The target was a GDSL esterase/lipase from Rhynchospora pubera.

Target sequence: MERSVKFSLVELIDQGAKTVVVAGNIPIGCQPKYLIINGKSKGHSSYDPSTGCIEKYNRLSRHHNSLLLEAIKKLRIKYRDAKIIYADIYKPIIDFIRFPQRYGFTSKPLVVCCGTSHEFNWPGREYNWDLLRQCGTPNVTACQNPSTYVNWDGMCFTEATNRYVANSWLKGPYADPPILDASRHSLYGVAARYFLIELT

Starting nanobody, numbered sequentially along the chain: QVQLQESGGGLVQAGGSLRLSCAASGSIGRIIVSGWYRQAPGKEREFVAAILSNGRTYYADSVKGRFTISRDNAKNTVYLQMNSLKPEDTAVYYCAVLVRTRRDTTYWGQGTQVTVSS

The predicted pose of the binder on its target:
């Protein structure tokens, strides 16, 4: 994945991109889908007590982001005329989960807005998410105030969460440099679409 | 695009057994979760059983000890063995699979009727 992102960035810059934004990976151990699929029974696990997230998968996300930052540093040296911006989605999401009230989120930030109620018989009840029942199907209801939830469903963030992250990229502190500081020319965005795969 | 075809439903006397099958076809990719849900007349669709790609299984409390979910990865088929059937097990049974895509996607079968007579 690191090599695939590097090839994509080089291709964009060679085609004339002057400013490129590269997003890191989310803390996948906090995603309700992964919490349900990969969670373990109480009393067993390496969960982060401040977030309730699976630390093993968050370490994987951090390792991916570390390798991506290393690649960006090398590309910044090689392409000095291009502005290559790292947009960190990991840290703001962790902050929302660790300190939800600072952002107007509920005290249970891993619970999803659009999901099944406490009536589901599936192991995802503590997150209000049924792995197999998507939002918009019968008896899967949205919460009344999505802006107070970090997660829309088991896979997607709410608009409020995305807006907070986007603002932190535009003005800082979670993009280096902030996008508004760097944007004197047209912007070209490169989302990190690739899964973490070692291709060495 | 994934298509699911359930089979094995029917009419059975209380205390009897049925085995449901759900065969997946099409652009299957990697199946992460397979499961069974049921919907009785006048009720909401409810969870029955699921099997994850790592082999972990989950059951609704109402079916534990009576129903067994299993999977044949070579045939992309999931099974529900239903023993000691009761009239309250009467429902349309739906197969569902979660397939790993860019945005993981759930596919549903059309359902198969199970009727347990007293």
């Amino acid at each position: 994945m690191e090599r695939s992102v590097k090839f994509s960035l080089v291709e964009l810059i060679d085609q004339g991109a002057k400013t490129v934004v590269v997003a890191g990976n989310i803390p996948i151990g906090c995603q309700p889908k992964y919490l349900i699929i990969n969670g373990k029974s109480k009393g067993h696990s390496s969960y982060d007590p401040s977030t309730g997230c699976i630390e093993k998968y968050n370490r994987l996300s951090r390792h991916h982001n570390s390798l991506l930052l290393e690649a960006i540093k090398k590309l910044r040296i090689k392409y000095r005329d291009a502005k290559i911006i790292y947009a960190d989605i990991y840290k703001p999401i962790i902050d929302f989960i660790r300190f939800p009230q600072r952002y107007g989120f509920t005290s249970k930030p891993l619970v999803v807005c659009c999901g099944t109620s406490h009536e589901f018989n599936w192991p995802g009840r503590e997150y209000n998410w049924d792995l197999l029942r998507q939002c918009g199907t019968p008896n899967v209801t949205a919460c009344q105030n999505p802006s107070t939830y970090v997660n829309w469903d088991g896979m997607c963030f709410t608009e409020a969460t995305n807006r907070y992250v986007a603002n932190s990229w535009l003005k800082g502190p979670y993009a280096d440099p902030p996008i508004l500081d760097a944007s004197r020319h047209s912007l070209y965005g490169v989302a990190a679409r690739y899964f973490l795969i070692e291709l060495t | 695009q994934v298509q699911l075809q359930e089979s094995g439903g029917g009419l059975v006397q209380a205390g009897g057994s049925l085995r449901l099958s759900c065969a997946a076809s099409g652009s299957i990719g990697r199946i992460i979760v397979s499961g069974w849900y049921r919907q009785a007349p006048g009720k909401e669709r409810e969870f029955v059983a699921a099997i994850l790609s790592n082999g972990r299984t989950y059951y609704a409390d109402s079916v534990k000890g009576r129903f067994t979910i299993s999977r044949d990865n070579a045939k992309n088929t999931v099974y529900l063995q239903m023993n000691s059937l009761k009239p309250e097990d009467t429902a349309v049974y739906y197969c569902a699979v979660l397939v790993r895509t860019r945005r993981d996607t759930t596919y549903w079968g059309q359902g198969t009727q199970v009727t347990v007579s007293s």

All structures and outcomes reflect a model's predictions, not laboratory measurements.

The first variant combined N54D, T101G and T106S, and its predicted affinity stood above that of the starting design. In CDR3, Ser106 kept threonine's hydrogen bond to the backbone of target Leu132 and added packing and hydrogen bonds with Gln134. Losing a methyl group may have let it settle closer to this loop, although its contribution was not isolated. Neither Asp54 nor Gly101 made steady contact. This variant became the parent sequence.

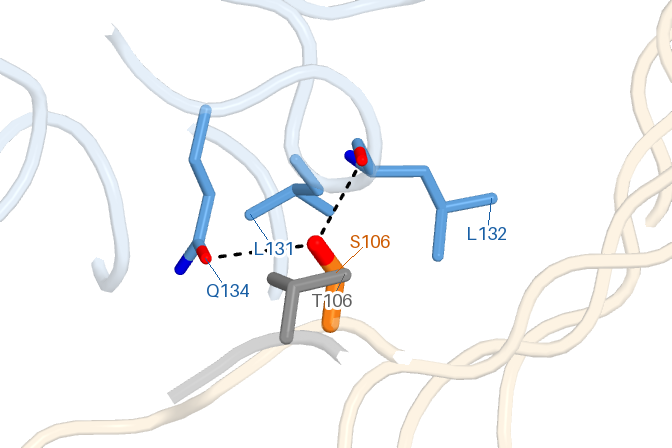
T106S beside target Leu131, Leu132 and Gln134, with the old side chain gray, the new one orange and the target's residues blue. Here and below, any dashes link polar atoms that lie close in one sampled model; the text goes by what most predictions agree on, which may be fewer bonds.

For Y59L, L98K and S106Y, the prediction was a steep fall in affinity. Tyr106 lay against target Leu132, Arg133 and Gln134 but made none of serine's hydrogen bonds. Lys98 traded packing on target Leu131 for packing on Leu132 and hydrogen bonds to the backbone of Asp130 and Leu131, apparently too little compensation. Leu59 made no steady contact.

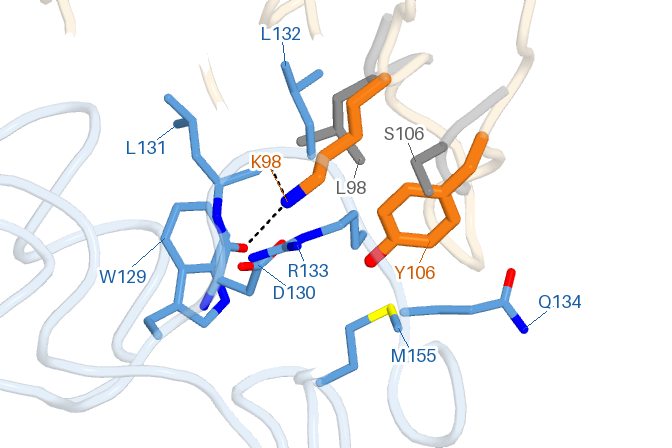
S106Y and L98K with target residues Trp129 to Gln134 and Met155.

Modelled binding after R30M, L52F and Y59S was better than that of the parent sequence. In CDR2, Leu52 had only grazed target Ile37 and Trp122, whereas Phe52 packed against both, along with Pro123 and Leu131. The larger ring plausibly filled this hydrophobic patch more completely, while positions 30 and 59 had little or no contact. All three replacements were carried forward.

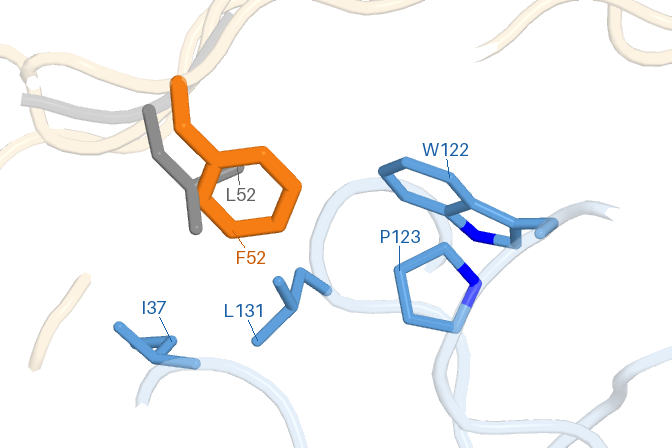
L52F among target Ile37, Trp122, Pro123 and Leu131.

The D54N and G101S replacements reduced predicted affinity. Binder Asp54 had lain at the fringe of target Lys42, while Asn54 brushed Asn38 instead, and the neighbouring binder Arg56 lost its packing and a hydrogen bond with target Ser41. Removing a negative charge near a lysine may have contributed. Position 101 stayed clear of the target.

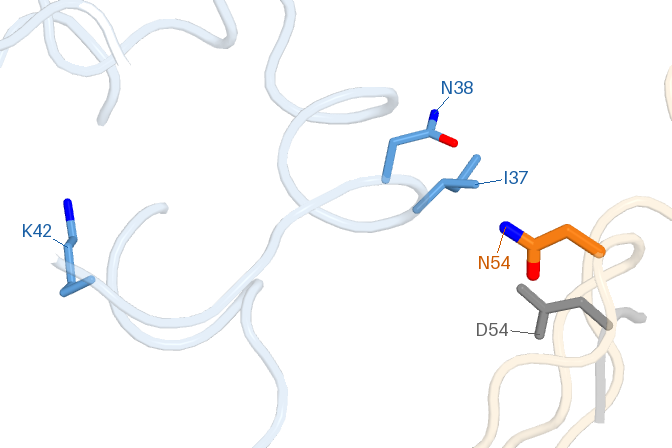
D54N near target Ile37, Asn38 and Lys42.

When introduced together, V33A, F52L and S59Y impaired modelled binding. Val33 in CDR1 had packed against target Leu131 and Leu132, which alanine scarcely reached, and Leu52 gave up the ring's packing on the Ile37 and Trp122 patch. Both replacements shrank hydrophobic side chains, a likely source of the loss. Position 59 remained marginal.

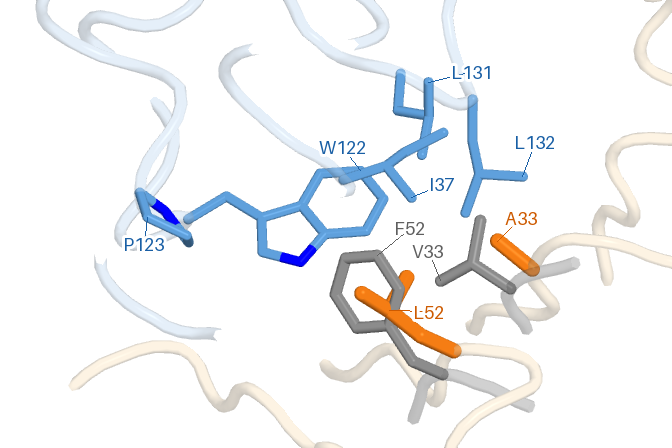
F52L and V33A with target Ile37, Trp122, Pro123, Leu131 and Leu132.

With M30R and R100K, predicted affinity stood above that of the parent sequence. Position 30 made no steady contact with either side chain. In CDR3, Lys100 packed on target Thr200 where arginine had found no steady partner, but it also approached the like charge of target Lys33, so the contacts only partly explained the gain. This variant became the new parent sequence.

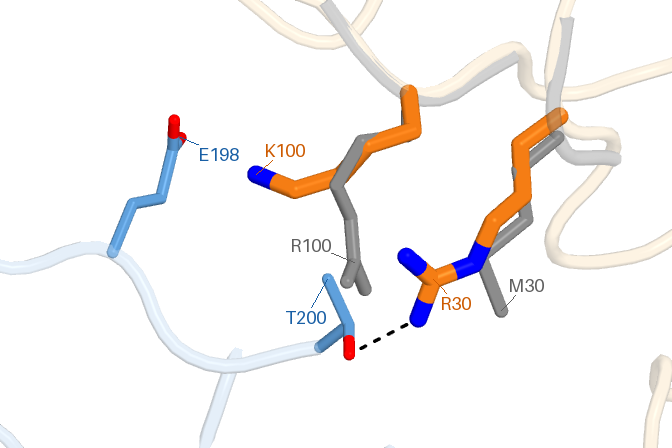
R100K and M30R, shown with target Glu198 and Thr200.

The pair R102Y and S106Q sent computed affinity sharply down. Gln106 retained packing and a backbone-directed hydrogen bond at target Gln134 but lost contact with Leu132, suggesting that a longer polar side chain could not reproduce serine's fit. Tyr102 lost arginine's faint contact with target Glu198.

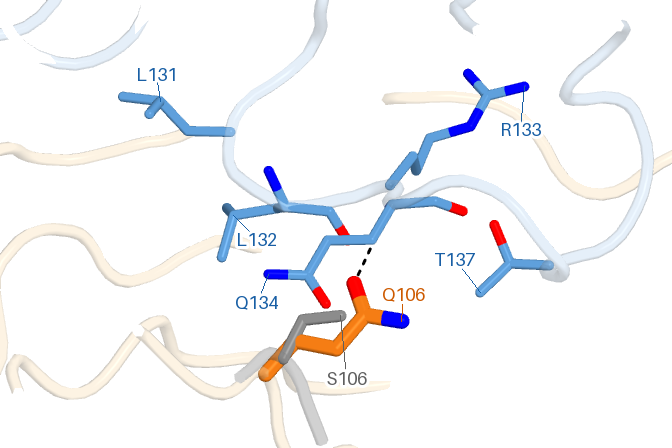
S106Q beside target Leu131 to Gln134 and Thr137.

Predicted binding after D54Q, A96I and G101N was far worse than that of the parent sequence. Ile96, at the base of CDR3, packed on target Leu132 as alanine had, so its extra bulk found no new partner and may have crowded the site. Gln54 brushed target Asn38 instead of Lys42, binder Arg56 lost a hydrogen bond to Ser41, and Asn101 made no steady contact.

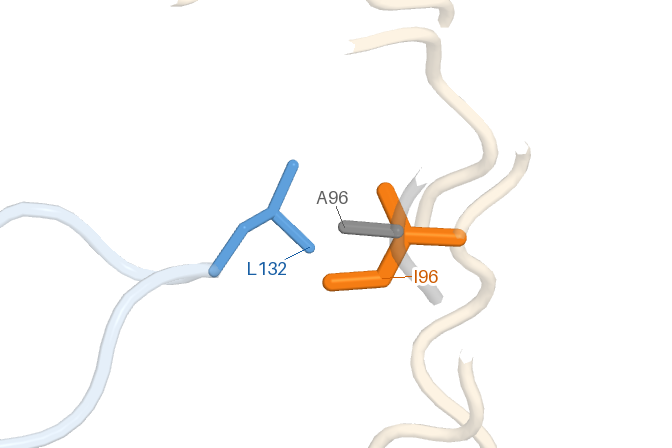
A96I against target Leu132.

The G101D, R102T and S106Q replacements greatly reduced modelled affinity. Gln106 again held target Gln134 while releasing Leu132, and neither Asp101 nor Thr102 engaged the target. The repetition cast suspicion on glutamine, although both variants carrying it had also lost binder Arg102.

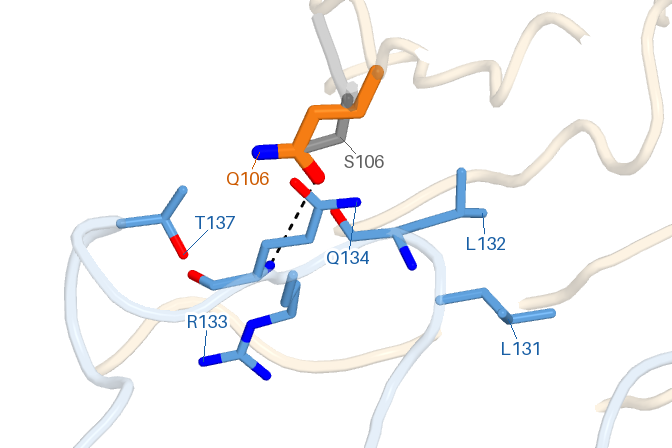
S106Q with target Leu131 to Gln134 and Thr137.

Introducing R30Q and S106F severely impaired predicted binding. Phe106 packed broadly on target Leu131, Leu132, Gln134 and Met155, but serine's hydrogen bonds disappeared and the binder shifted on the target. Since position 30 stayed out of contact, the ring was the likelier cause: added hydrophobic surface apparently could not substitute for a close polar fit.

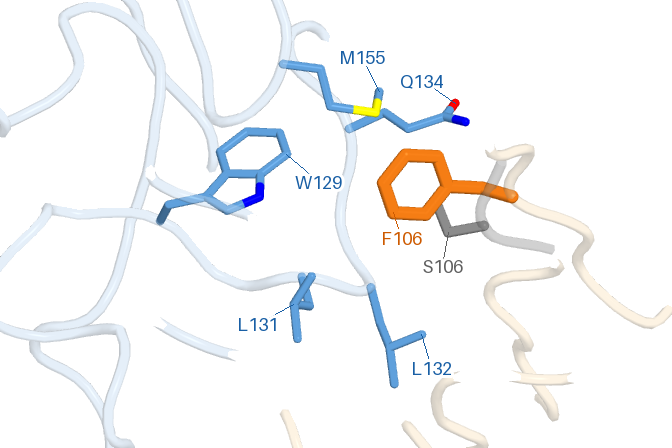
S106F among target Trp129, Leu131, Leu132, Gln134 and Met155.

After V33R, A50W and K100N, computed affinity stood far below that of the parent sequence. No reliable binding arrangement emerged, so the new contacts could not be read. Binder Val33 had rested on target Leu131 and Leu132, Ala50 on Trp122, and Lys100 on Thr200. A charge against the leucines or a bulky ring against Trp122 could each have disrupted the fit.

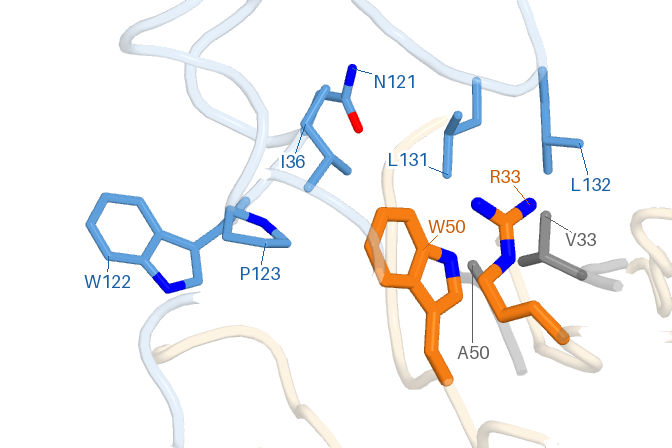
V33R and A50W with target Ile36, Asn121, Trp122, Pro123, Leu131 and Leu132.

The reversions F52L, D54N and K100R brought a large drop in predicted affinity. Leu52 kept target Ile37 but lost Trp122 and Leu131, while Arg100 lost Thr200 and remained near the like-charged Lys33. Asn54 only grazed Ile37, and binder Arg56 lost hydrogen bonds to Ile37 and Ser41, so the damage was probably shared among several sites.

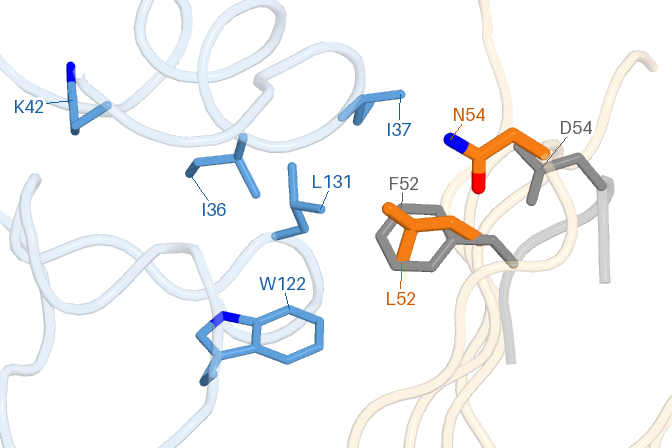
F52L and D54N with target Ile36, Ile37, Lys42, Trp122 and Leu131.

Modelled binding after D54S and K100S was much worse than that of the parent sequence. Neither serine made steady contact with the target. Removing binder Lys100 relieved the like-charge pairing with target Lys33 but sacrificed packing on Thr200, and binder Arg56 again lost hydrogen bonds to Ile37 and Ser41. Those losses appeared to outweigh any electrostatic relief.

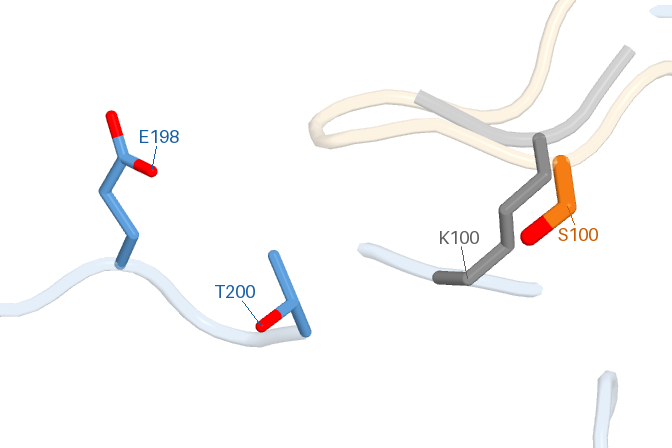
K100S near target Glu198 and Thr200.

The Y58P and G101S replacements lowered predicted affinity. Tyr58 in CDR2 had packed on target Trp122 and Pro123 while hydrogen bonding to the backbone of Ser41. Proline, lacking both the reach and the hydroxyl, kept only Pro123, which plausibly accounted for the decline. Ser101 made no steady contact.

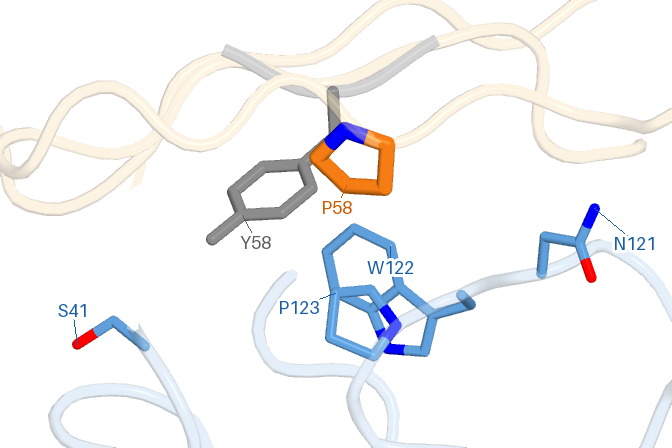
Y58P with target Ser41, Asn121, Trp122 and Pro123.

When introduced into the binder, G35F, F52M and V97W greatly impaired computed binding. Gly35 in CDR1 had only skimmed target Leu132; Phe35 packed on it and on Trp122, but the binder shifted and its Val33 lost both target leucines. The new ring may have acted as a wedge. Met52 kept only Trp122 of phenylalanine's partners, and Trp97 found none.

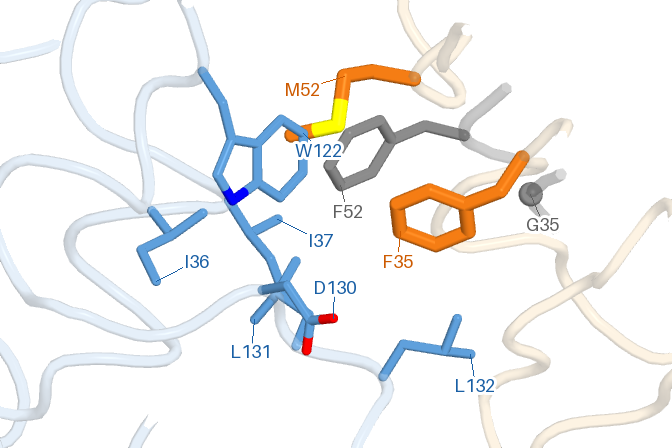
F52M and G35F with target Ile36, Ile37, Trp122, Asp130, Leu131 and Leu132.

With A50R and A96F, predicted affinity stood far below that of the parent sequence. The model could not place the binder with confidence. The two alanines had packed directly on target Trp122 and Leu132, respectively, suggesting that at least one site lacked room for a large side chain.

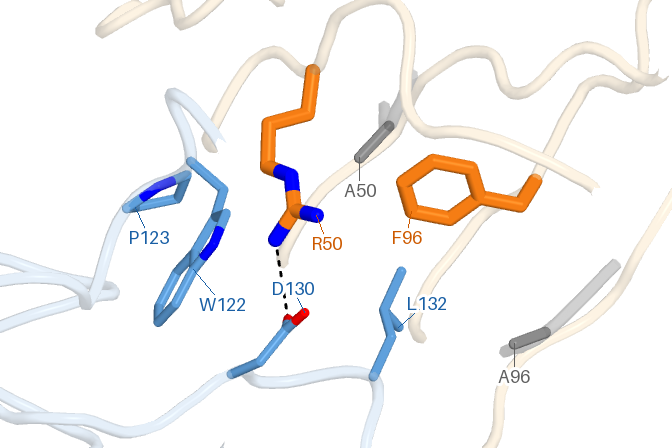
A50R and A96F with target Trp122, Pro123, Asp130 and Leu132.

For S34Y, R102K and R103M, modelled affinity went down. Tyr34 grazed target Leu132 just as serine had. The two CDR3 arginines had made faint contacts, Arg102 with target Glu198 and Arg103 with Asp153 and Cys156, and both replacements lost them. Weaker attraction to the acidic residues was possible, but binder Val33, Phe47 and Tyr58 also lost contacts, leaving the cause uncertain.

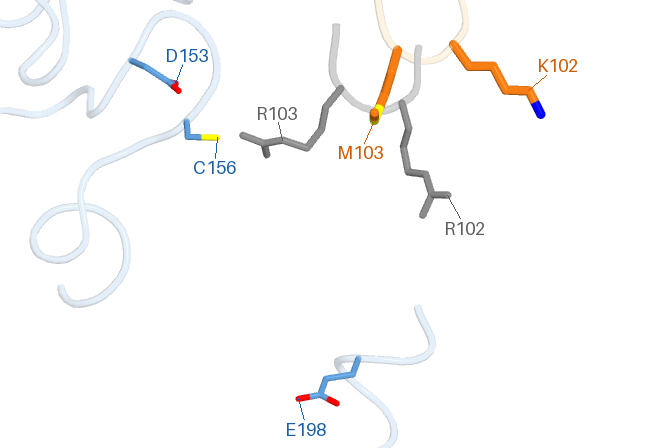
R103M and R102K near target Asp153, Cys156 and Glu198.

Predicted binding after G35K, D54Q and R102K was on par with that of the parent sequence, which was retained. Lys35 formed a salt bridge and a hydrogen bond with target Asp130 and packed on Trp122 and Leu132. However, the binder shifted, and its Val33 and Tyr37 lost their packing on Leu132, so gains and losses may have cancelled. Gln54 and Lys102 made little or no contact.

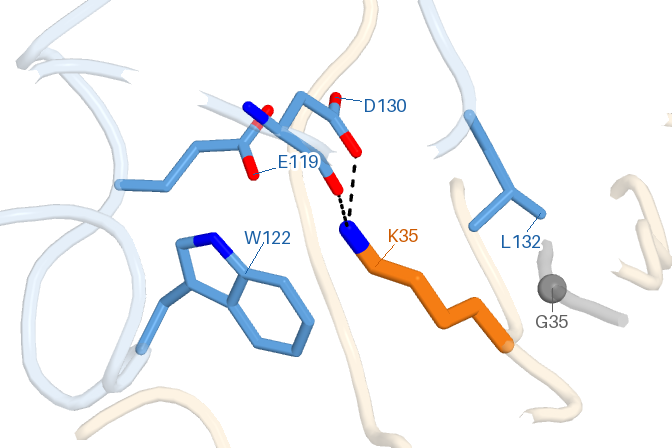
G35K with target Glu119, Trp122, Asp130 and Leu132.

The best design overall was the sixth variant, which differed from the start by L52F, N54D, Y59S, R100K, T101G and T106S. Its interface was modelled with confidence, and its predicted binding was far better than that of the starting nanobody.

Final sequence: QVQLQESGGGLVQAGGSLRLSCAASGSIGRIIVSGWYRQAPGKEREFVAAIFSDGRTYSADSVKGRFTISRDNAKNTVYLQMNSLKPEDTAVYYCAVLVKGRRDTSYWGQGTQVTVSS

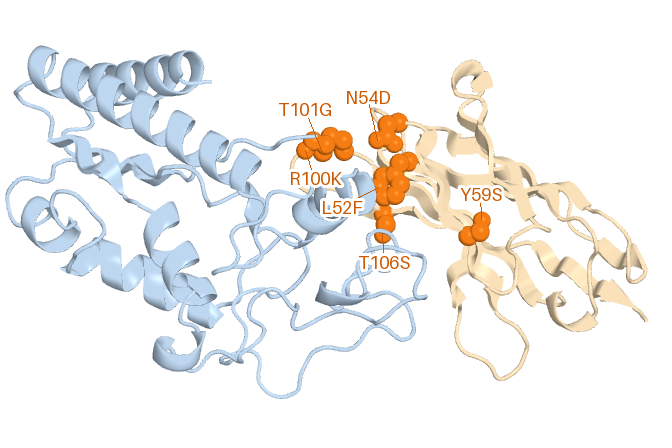
The final complex, with the target pale blue, the binder pale orange and the side chains that differ from the start as orange spheres.

Overall, the predictions favored a close fit around two parts of the target. The loop from Asp130 to Gln134 was held by the binder's framework residues Tyr37, Arg45 and Trp108, hydrophobic Val33 and Leu98, a small Ala96, and a small polar Ser106 that hydrogen bonded to Leu132 and Gln134. The patch around target Ile37, Trp122 and Pro123 suited aromatic binder residues at 47, 52 and 58, with alanine at 50. At the edges, binder Arg56 hydrogen bonded to target Ile37 and Ser41, Asp104 paired with Lys33, and Lys100 reached Thr200. Binder Asp54 and Gly101 accompanied the best predictions, though with little direct contact and no isolated test.

The predictions disfavored variants with larger side chains at binder positions 50, 96 or 106, or with Val33, Phe52, Tyr58 or Lys100 replaced. Because replacements always came in groups, these preferences remained inferences. New contacts at binder position 35 brought no predicted gain when the binder shifted and existing packing on the target's leucines was lost.